# A minibinder on the helix and strand edge of a phage tail assembly chaperone-like protein

The surface covered by this binder ran along a largely hydrophobic helix face, into the loop that follows it, and across to a neighbouring strand edge. It belonged to a phage tail assembly chaperone-like domain-containing protein from Pseudomonas, and the sequence used may represent a single domain.

Target sequence: MNELTLLFSPSTCGAYVPSINHSDIPGDVIEIPKAYWLSLLQQLAVSPKRVAANPDNGYPILVDPPALTQAHASENEYAWRNAQLTATDRLIARDRDEMDDGGGTTLDQTQYTQLQAYRRALRDWPQDEHFPTIEYRPVTPPWLVGQL

Starting binder, 75 residues: GLSFREIRQMVFQAFANASDVKDFKKLLEKLYEEPKEEMSPSDREFFKKRLEKVEEYMEKGGDDPEDAIIVFFQQ

Structure prediction before any mutation:
């Protein structure tokens, strides 16, 4: 028996010590350093992560929980979307004021149409099948980037 | 109330301060009986079950604090 090691099961994500757990040890265990395992437990004390098995070698690693990872991505995408709508509200309000005054508008017809389409896409972003994957965000019109 | 993360940190502090497995168990018992903040009922039940596992380890002759803290956190 190696007192410097314990057995880790990739299928249960549990740790086992043969002198303690001699009848309940899963068949897929691998030998890992006790110091390594204790270090992971100490990291869990200050983190919302969970233990998972490294798919390459079966070693325990810390990962974000699937629900927490998805919740973080969603939260960030709502925040981004809301900020884009807030930032573009100024442009819409200005365009309306300029039209009411009867003079020419700062945005031409093409820009205004693109801005409306962009804002519609922003409003619909949380319902998109690819939400919250950043690569699928509504595309910001290039001329708009400089005005945000 | 104490979060589960804070409970784990307190347990690791007890481990770091313990001179042997008997001392570690005493420190755990103190955390269970005299916590600075109230544990939730589910956290108290969790802690009690884990402390019982450490007691079982020691009753079977276990004397290694590293094995005891591993047992404390076993699922």
């Amino acid at each position: 028996m190696n007192e410097l090691t314990l057995l880790f099961s990739p299928s249960t994500c549990g740790a086992y010590v043969p002198s303690i757990n001699h009848s309940d040890i899963p068949g897929d265990v691998i030998e890992i350093p006790k110091a390594y395992w204790l270090s992971l437990l100490q990291q869990l004390a200050v983190s919302p992560k969970r233990v998972a098995a490294n798919p390459d070698n079966g070693y325990p690693i810390l990962v974000d929980p699937p629900a927490l990872t998805q919740a973080h991505a969603s939260e960030n995408e709502y925040a981004w979307r809301n900020a884009q709508l807030t930032a573009t509200d100024r442009l819409i309000a200005r365009d309306r004021d300029e039209m009411d005054d009867g003079g020419g508008t700062t945005l031409d017809q093409t820009q205004y149409t693109q801005l409306q389409a962009y804002r519609r896409a922003l409003r619909d972003w949380p319902q998109d099948e690819h939400f919250p994957t950043i690569e699928y965000r509504p595309v910001t019109p290039p001329w708009l980037v400089g005005q945000l | 109330g104490l979060s589960f993360r804070e409970i784990r940190q307190m347990v690791f502090q007890a481990f770091a301060n313990a001179s042997d497995v008997k001392d570690f168990k005493k420190l755990l018992e103190k955390l269970y009986e005299e916590p600075k903040e109230e544990m939730s009922p589910s956290d108290r039940e969790f802690f009690k079950k884990r402390l019982e596992k450490v007691e079982e380890y020691m009753e079977k002759g276990g004397d290694d604090p590293e094995d005891a803290i591993i047992v404390f956190f076993q699922q």

All structures and outcomes here were computed, and the verdicts describe the quality of a predicted interface, untested by experiment.

The binder presented two main helices. On helix 1, R5 lay against target S47 and P48, R8 against L44, Q9 against A45, and F12 against L41 and Q42. On helix 4, E66 met target L38, D67 formed a salt bridge with K34, I70 sat among L6, K34 and L38, and F73 covered L41. Binder Y57 and V71 shared target I20, while binder Q74 hydrogen-bonded to target N21 and the backbone of A15.

Each candidate was made from, and compared with, the best design so far, called the parent.

## Helix 4 and the strand edge

The first candidate, D67L/I70E, underperformed in silico. It could not be placed reliably on the target, so its new contacts were unknown. The mutations removed the charge that had paired with target K34 and put a carboxylate where isoleucine had nestled against L6 and L38. Burying a charge among leucines is costly, which made I70E a plausible culprit.

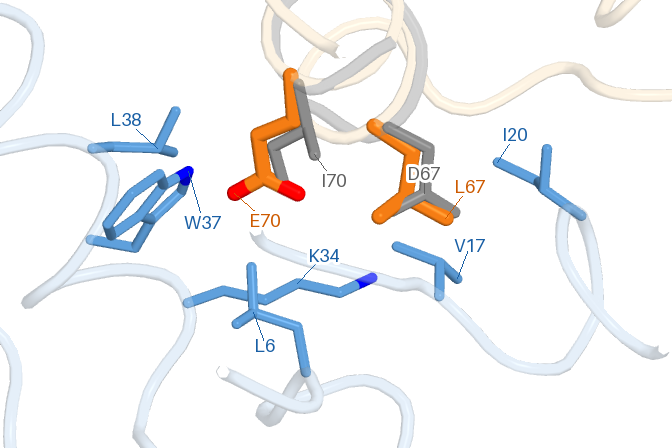
I70E and D67L laid onto the parent's pose near target L6, V17, K34 and L38, with old side chains gray, new ones orange and target residues blue. The close-ups each come from a single predicted structure, whose polar contacts are dashed; the text follows the consensus of the predictions, so the two can differ.

E66A/Q74N ranked worse than the parent, again without a dependable binding mode. Alanine offered target L38 less surface than glutamate had. Asparagine kept the amide of Q74 but was a methylene shorter, and may have fallen short of target A15 and N21. Either mutation could have been responsible.

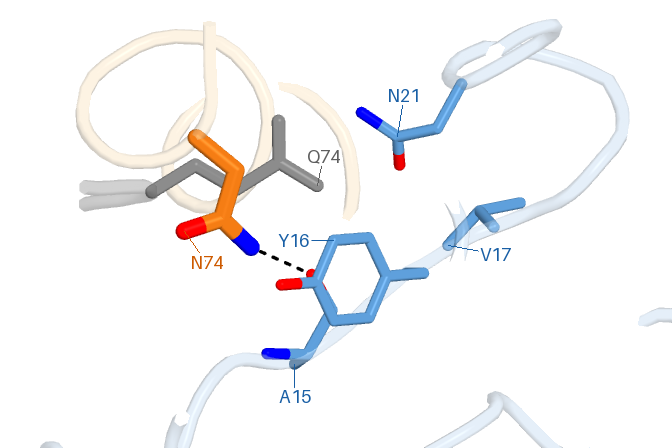
Q74N beside target A15, Y16, V17 and N21.

## Helix 3 and the side chains around target L41

P41K was predicted to be harmless, though it brought no gain and was not kept. Neither proline nor lysine at this position in binder helix 3 made lasting contact with the target, consistent with the unchanged ranking.

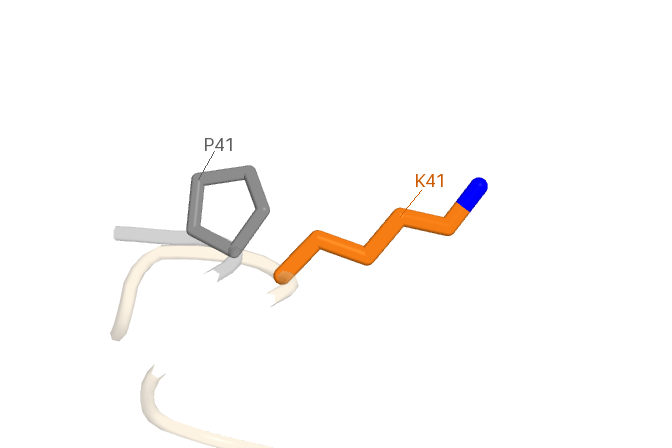
P41K, with no target residue near enough to be drawn.

With R8L/F12L/M58F/D67Q, the modelled interface deteriorated, and no trustworthy arrangement emerged. In the parent, R8 had rested on target L44, F12 on L41 and Q42, and D67 had paired with K34, while M58 had no regular partner. Losing the aromatic surface of F12 may have mattered, but the four effects could not be separated.

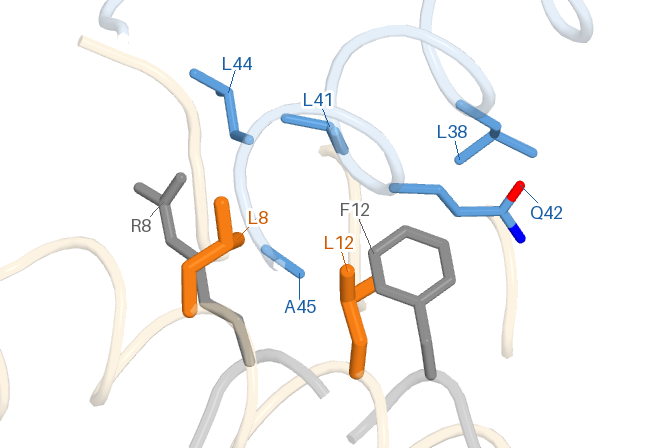
R8L and F12L facing target L38, L41, Q42, L44 and A45.

Predicted affinity fell with I69V/F73V, and the binder's placement became uncertain. Binder I69 had only grazed target L38, whereas F73 had lain against L41. Both replacements were hydrophobic but smaller, suggesting that helix 4 needed reach as well as nonpolar character to cover these leucines.

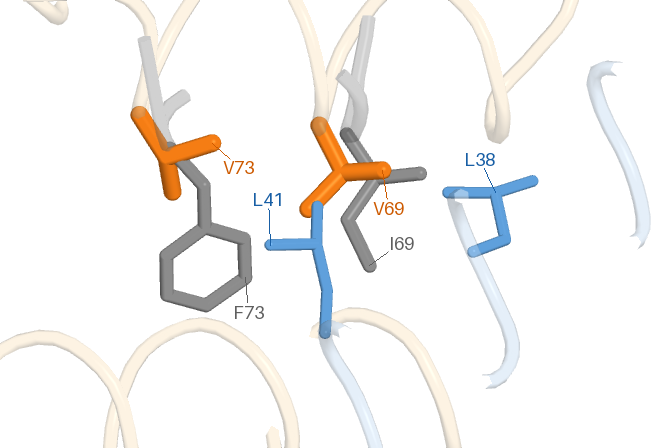
F73V and I69V opposite target L38 and L41.

## The end of the target helix and target I20

R5M/Y57L ranked level with the parent and was not carried forward. Methionine preserved the arginine's contacts with target S47 and P48 and added V46, while leucine met I20 as tyrosine had. Apparently neither the charge at position 5 nor the ring at position 57 was essential in this background.

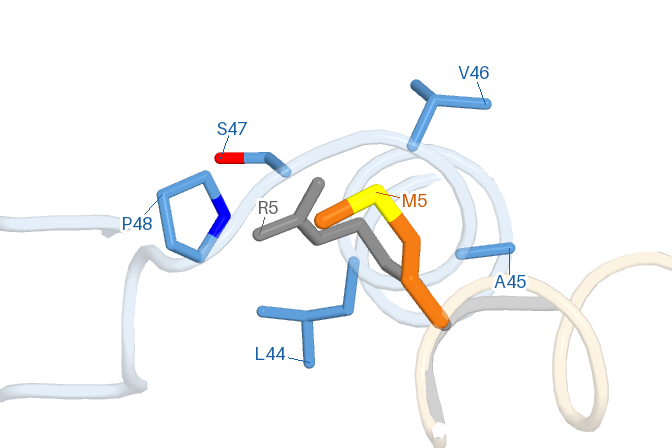
R5M alongside target residues L44 to P48.

The candidate Q9F/Y57H/E66R/I69L underperformed in silico and yielded no credible complex. The original side chains had met target A45, I20 and L38. Arginine at position 66 would have brought a positive charge near target K34, and phenylalanine might have crowded A45, but both explanations remained conjecture.

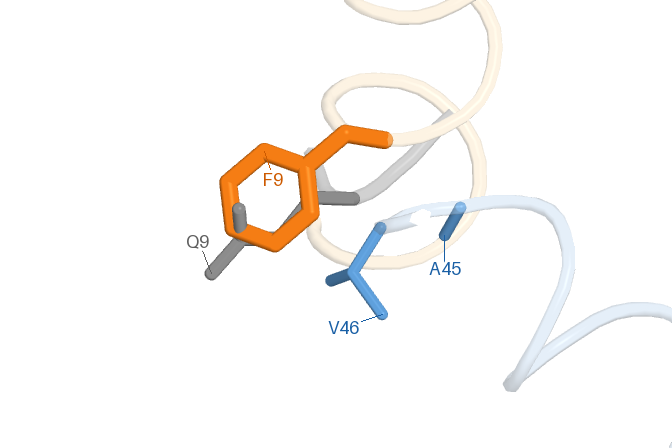
Q9F next to target A45 and V46.

R5Q/F12S/E66V/Q74T was predicted to be harmful, leaving the binding geometry unresolved. These positions had engaged target S47 and P48, L41 and Q42, L38, and A15 and N21, respectively. Serine could hardly replace a phenyl ring over a leucine, and threonine lacked glutamine's length, so several parts of the interface probably suffered together.

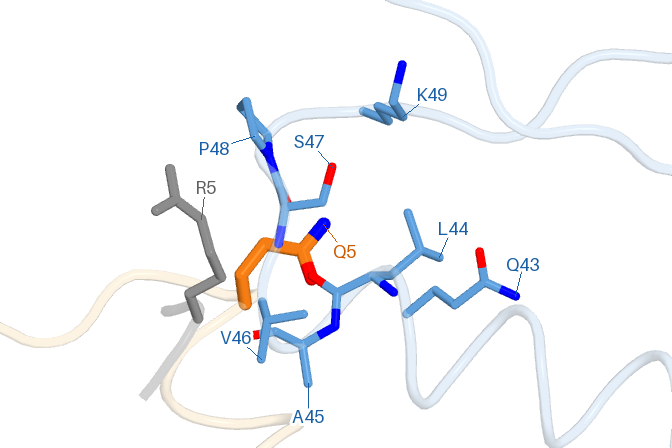
R5Q laid onto the parent's pose, with target residues Q43 to K49.

Q9M/Y57I left predicted affinity about the same, and the starting design remained the parent. Methionine only brushed target A45 and V46, where glutamine had rested on A45. Isoleucine maintained the contact with target I20, another sign that an aliphatic side chain could serve at position 57.

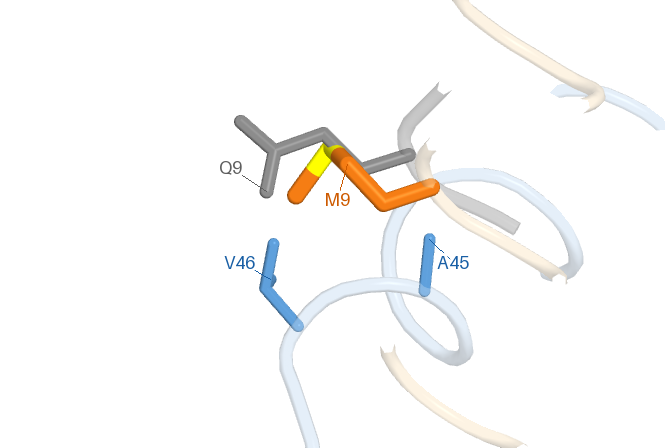
Q9M next to target A45 and V46.

## Around target K34 and L41

D67L alone outperformed the parent in silico and took its place. The aspartate's salt bridge to target K34 disappeared, and the leucine made only light contact with V17 and K34. However, binder D64 and E66 both gained salt bridges to K34, with E66 also lying along its side chain. The benefit probably came from this rearrangement, in which neighbouring acids took over the lysine while a nonpolar residue faced target V17. The result also pointed to I70E as the damaging mutation in the first candidate.

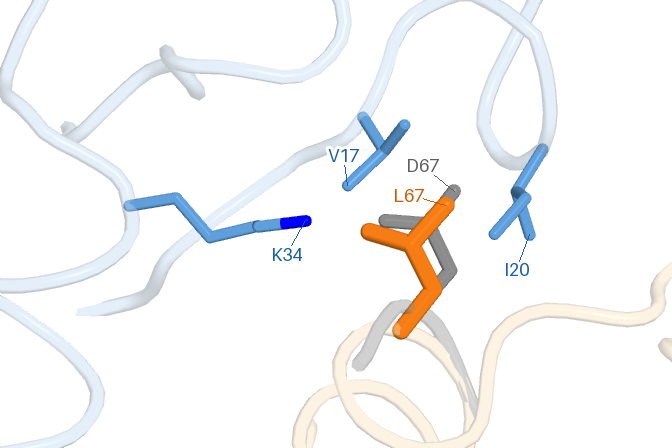
D67L among target V17, I20 and K34.

F12L/F24L ranked worse than this new parent. Leucine at position 12 still reached target L41 but exchanged Q42 for A45. Nearby, binder R5 lost contact with target A45 and V46, and binder R8 lost A45. The smaller side chain may have changed how helix 1 was seated, although F24L, which lay off the interface in helix 2, could have contributed through the fold.

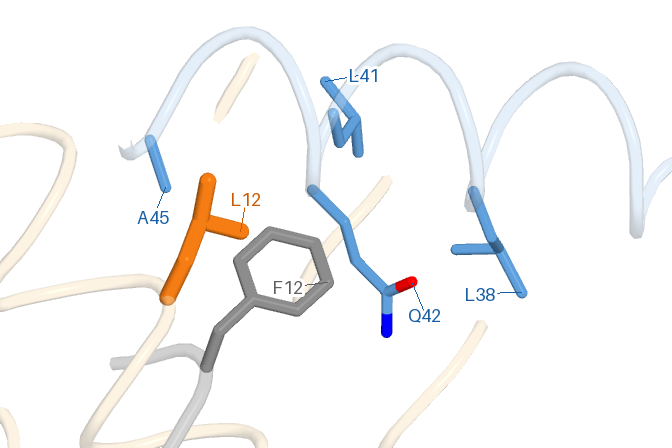
F12L facing target L38, L41, Q42 and A45.

With Q9G/D64E/L67A/Q74D, predicted affinity fell sharply, and the binder found no reliable position. Glycine removed a side chain that had hydrogen-bonded to the target A45 backbone, and it is also a poor helix former. D64E lengthened a partner of K34, L67A withdrew from V17, and Q74D replaced the amide serving A15 and N21 with a shorter carboxylate unable to donate a hydrogen bond. The loss may well have been cumulative.

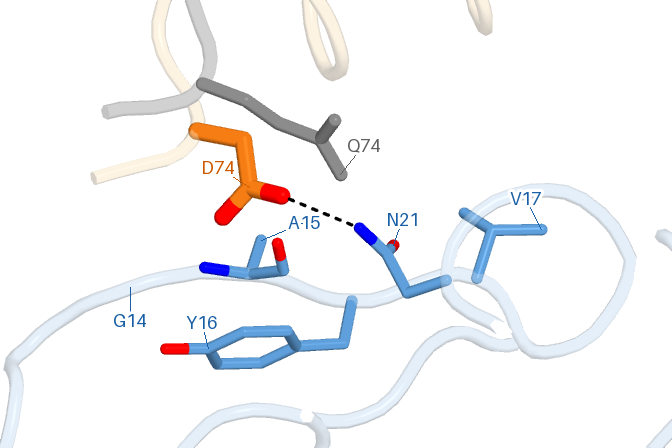
Q74D beside target G14, A15, Y16, V17 and N21.

## The target's loops and the binder's ends

The modelled interface improved with R5K/E29K/F73Y/Q75P, which became the parent. The terminal proline settled against target T12 and G14, where glutamine had made no persistent contact. Y73 retained target L41, K5 retained V46 and S47 but not A45, and position 29 stayed off the interface. Binder F12 gained contact with target A45, while R8 and Q9 lost theirs, including the Q9 hydrogen bond. The new proline contact offered an attractive explanation, but no candidate isolated it.

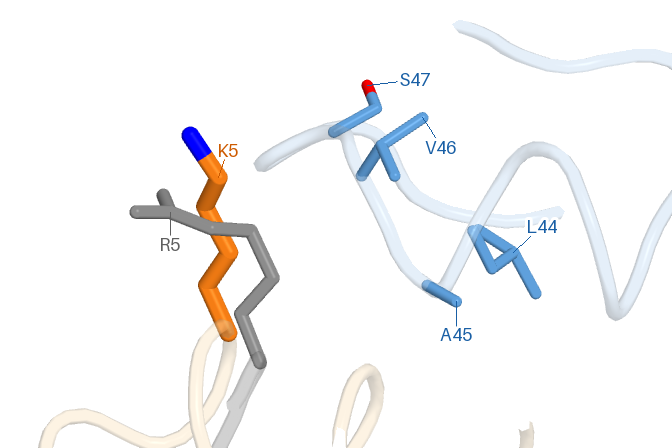
R5K alongside target L44, A45, V46 and S47.

R8L/I69L was predicted to be helpful, and both mutations were kept. In the parent, R8 had lain on target L44 and hydrogen-bonded to the backbone of L44 and S47, but it also sat close to the like charge of target R50. Leucine made no lasting contact there. Instead, binder K5 left V46 and hydrogen-bonded to the backbone of target L44, S47 and K49.

Backbone carbonyls exposed at a helix's C-terminal end suit an ammonium group, so lysine may have filled this site with less repulsion. Meanwhile, L69 rested on target L41, where isoleucine had merely skimmed L38 and L41. Either change could have produced the gain.

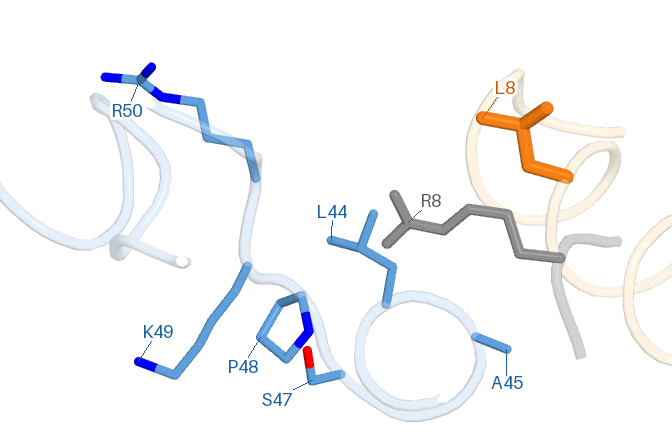
R8L near target L44, A45, S47, P48, K49 and R50.

## Behind the contact surface

Q13K/L27M ranked better and became the parent. Neither position, in binder helices 1 and 2 respectively, held a steady contact with the target before or after mutation. The contacts did not explain the improvement.

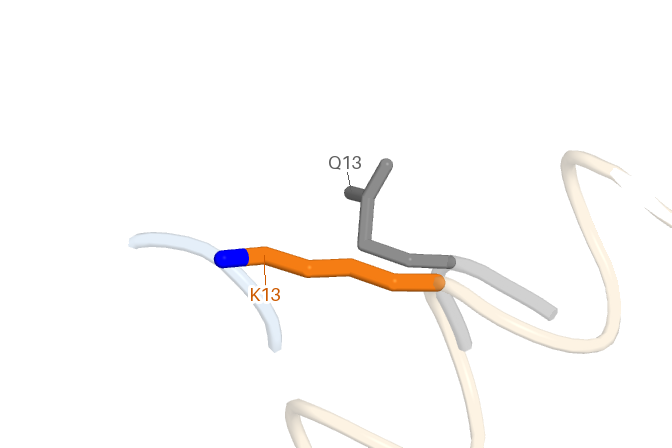
Q13K, with no target residue near enough to be drawn.

I7V/V54S underperformed in silico by a wide margin. Neither the old nor the new residues engaged the target, yet binder K5 lost its hydrogen bond to target L44 and its contact with P48, and binder L67 lost V17. Trimming hydrophobic side chains in helices 1 and 3 may have loosened the bundle that positioned the interface residues.

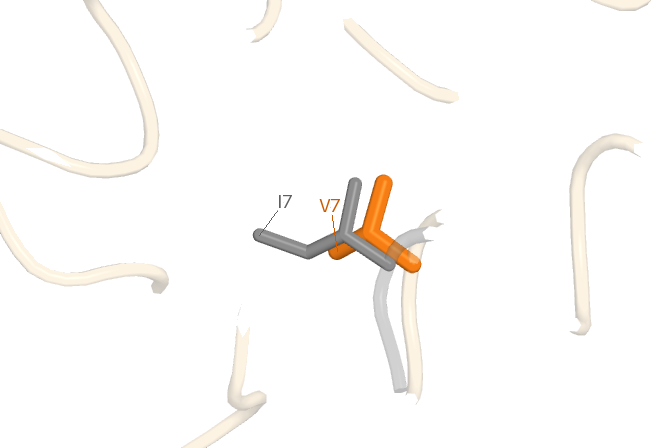
I7V, with no target residue within drawing range.

Predicted affinity fell with D43F, so the parent was retained. Both aspartate and phenylalanine at this helix 3 position lacked a regular target partner, and the interface offered no explanation. An effect on the binder's own fold was possible.

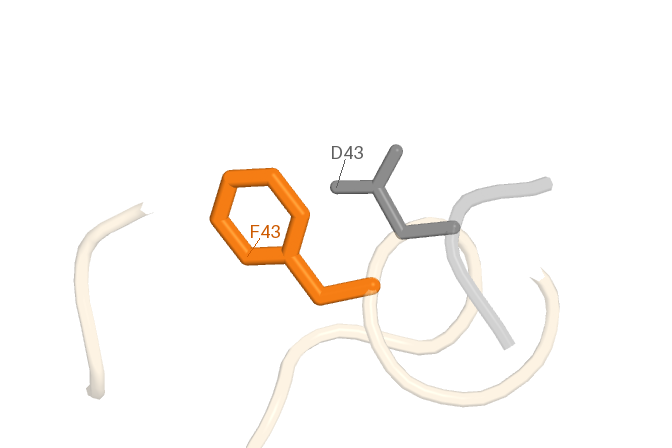
D43F, with no target residue close enough to appear.

## The interface as a whole

The best design was the one produced by Q13K/L27M. It carried R5K/R8L/Q13K/L27M/E29K/D67L/I69L/F73Y/Q75P, ranked far better than the start, and had a confidently predicted interface.

Final binder: GLSFKEILQMVFKAFANASDVKDFKKMLKKLYEEPKEEMSPSDREFFKKRLEKVEEYMEKGGDDPELALIVFYQP

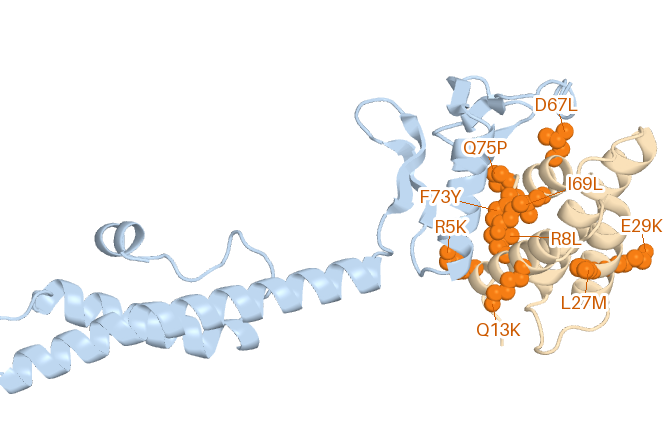
The whole final complex, with the target pale blue, the binder pale orange and side chains that differ from the start as orange spheres.

At the centre of this target, the predictions favored substantial hydrophobic side chains. Binder F12, L69 and Y73 surrounded target L41, and binder I70 lay among target L6, K34 and L38. Binder Y57, L67 and V71 covered target I20, with L67 also reaching V17. Leucine and isoleucine appeared acceptable at position 57, as did either phenylalanine or tyrosine at 73.

At the margins, the favored design supplied well-placed polar groups. Binder D64 and E66 offered acids to target K34. Binder K5 and Q9, whose contacts had returned in the final model, donated hydrogen bonds to the backbone at the end of the target helix, although methionine had been tolerated at each position in the starting background. The long amide of binder Q74 reached target A15 and N21 while lying against Y16, and binder P75 covered target T12 and G14.

The predictions argued against a charge at binder position 70 and, less directly, against smaller residues at 12, 73 or 74, an arginine close to target R50, and thinning the hydrophobic residues behind the interface. Most of these cautions came from combined mutations. Overall, the models favored a well-supported hydrophobic face, bordered by acids for the target's lysine and hydrogen-bond donors for its exposed backbone.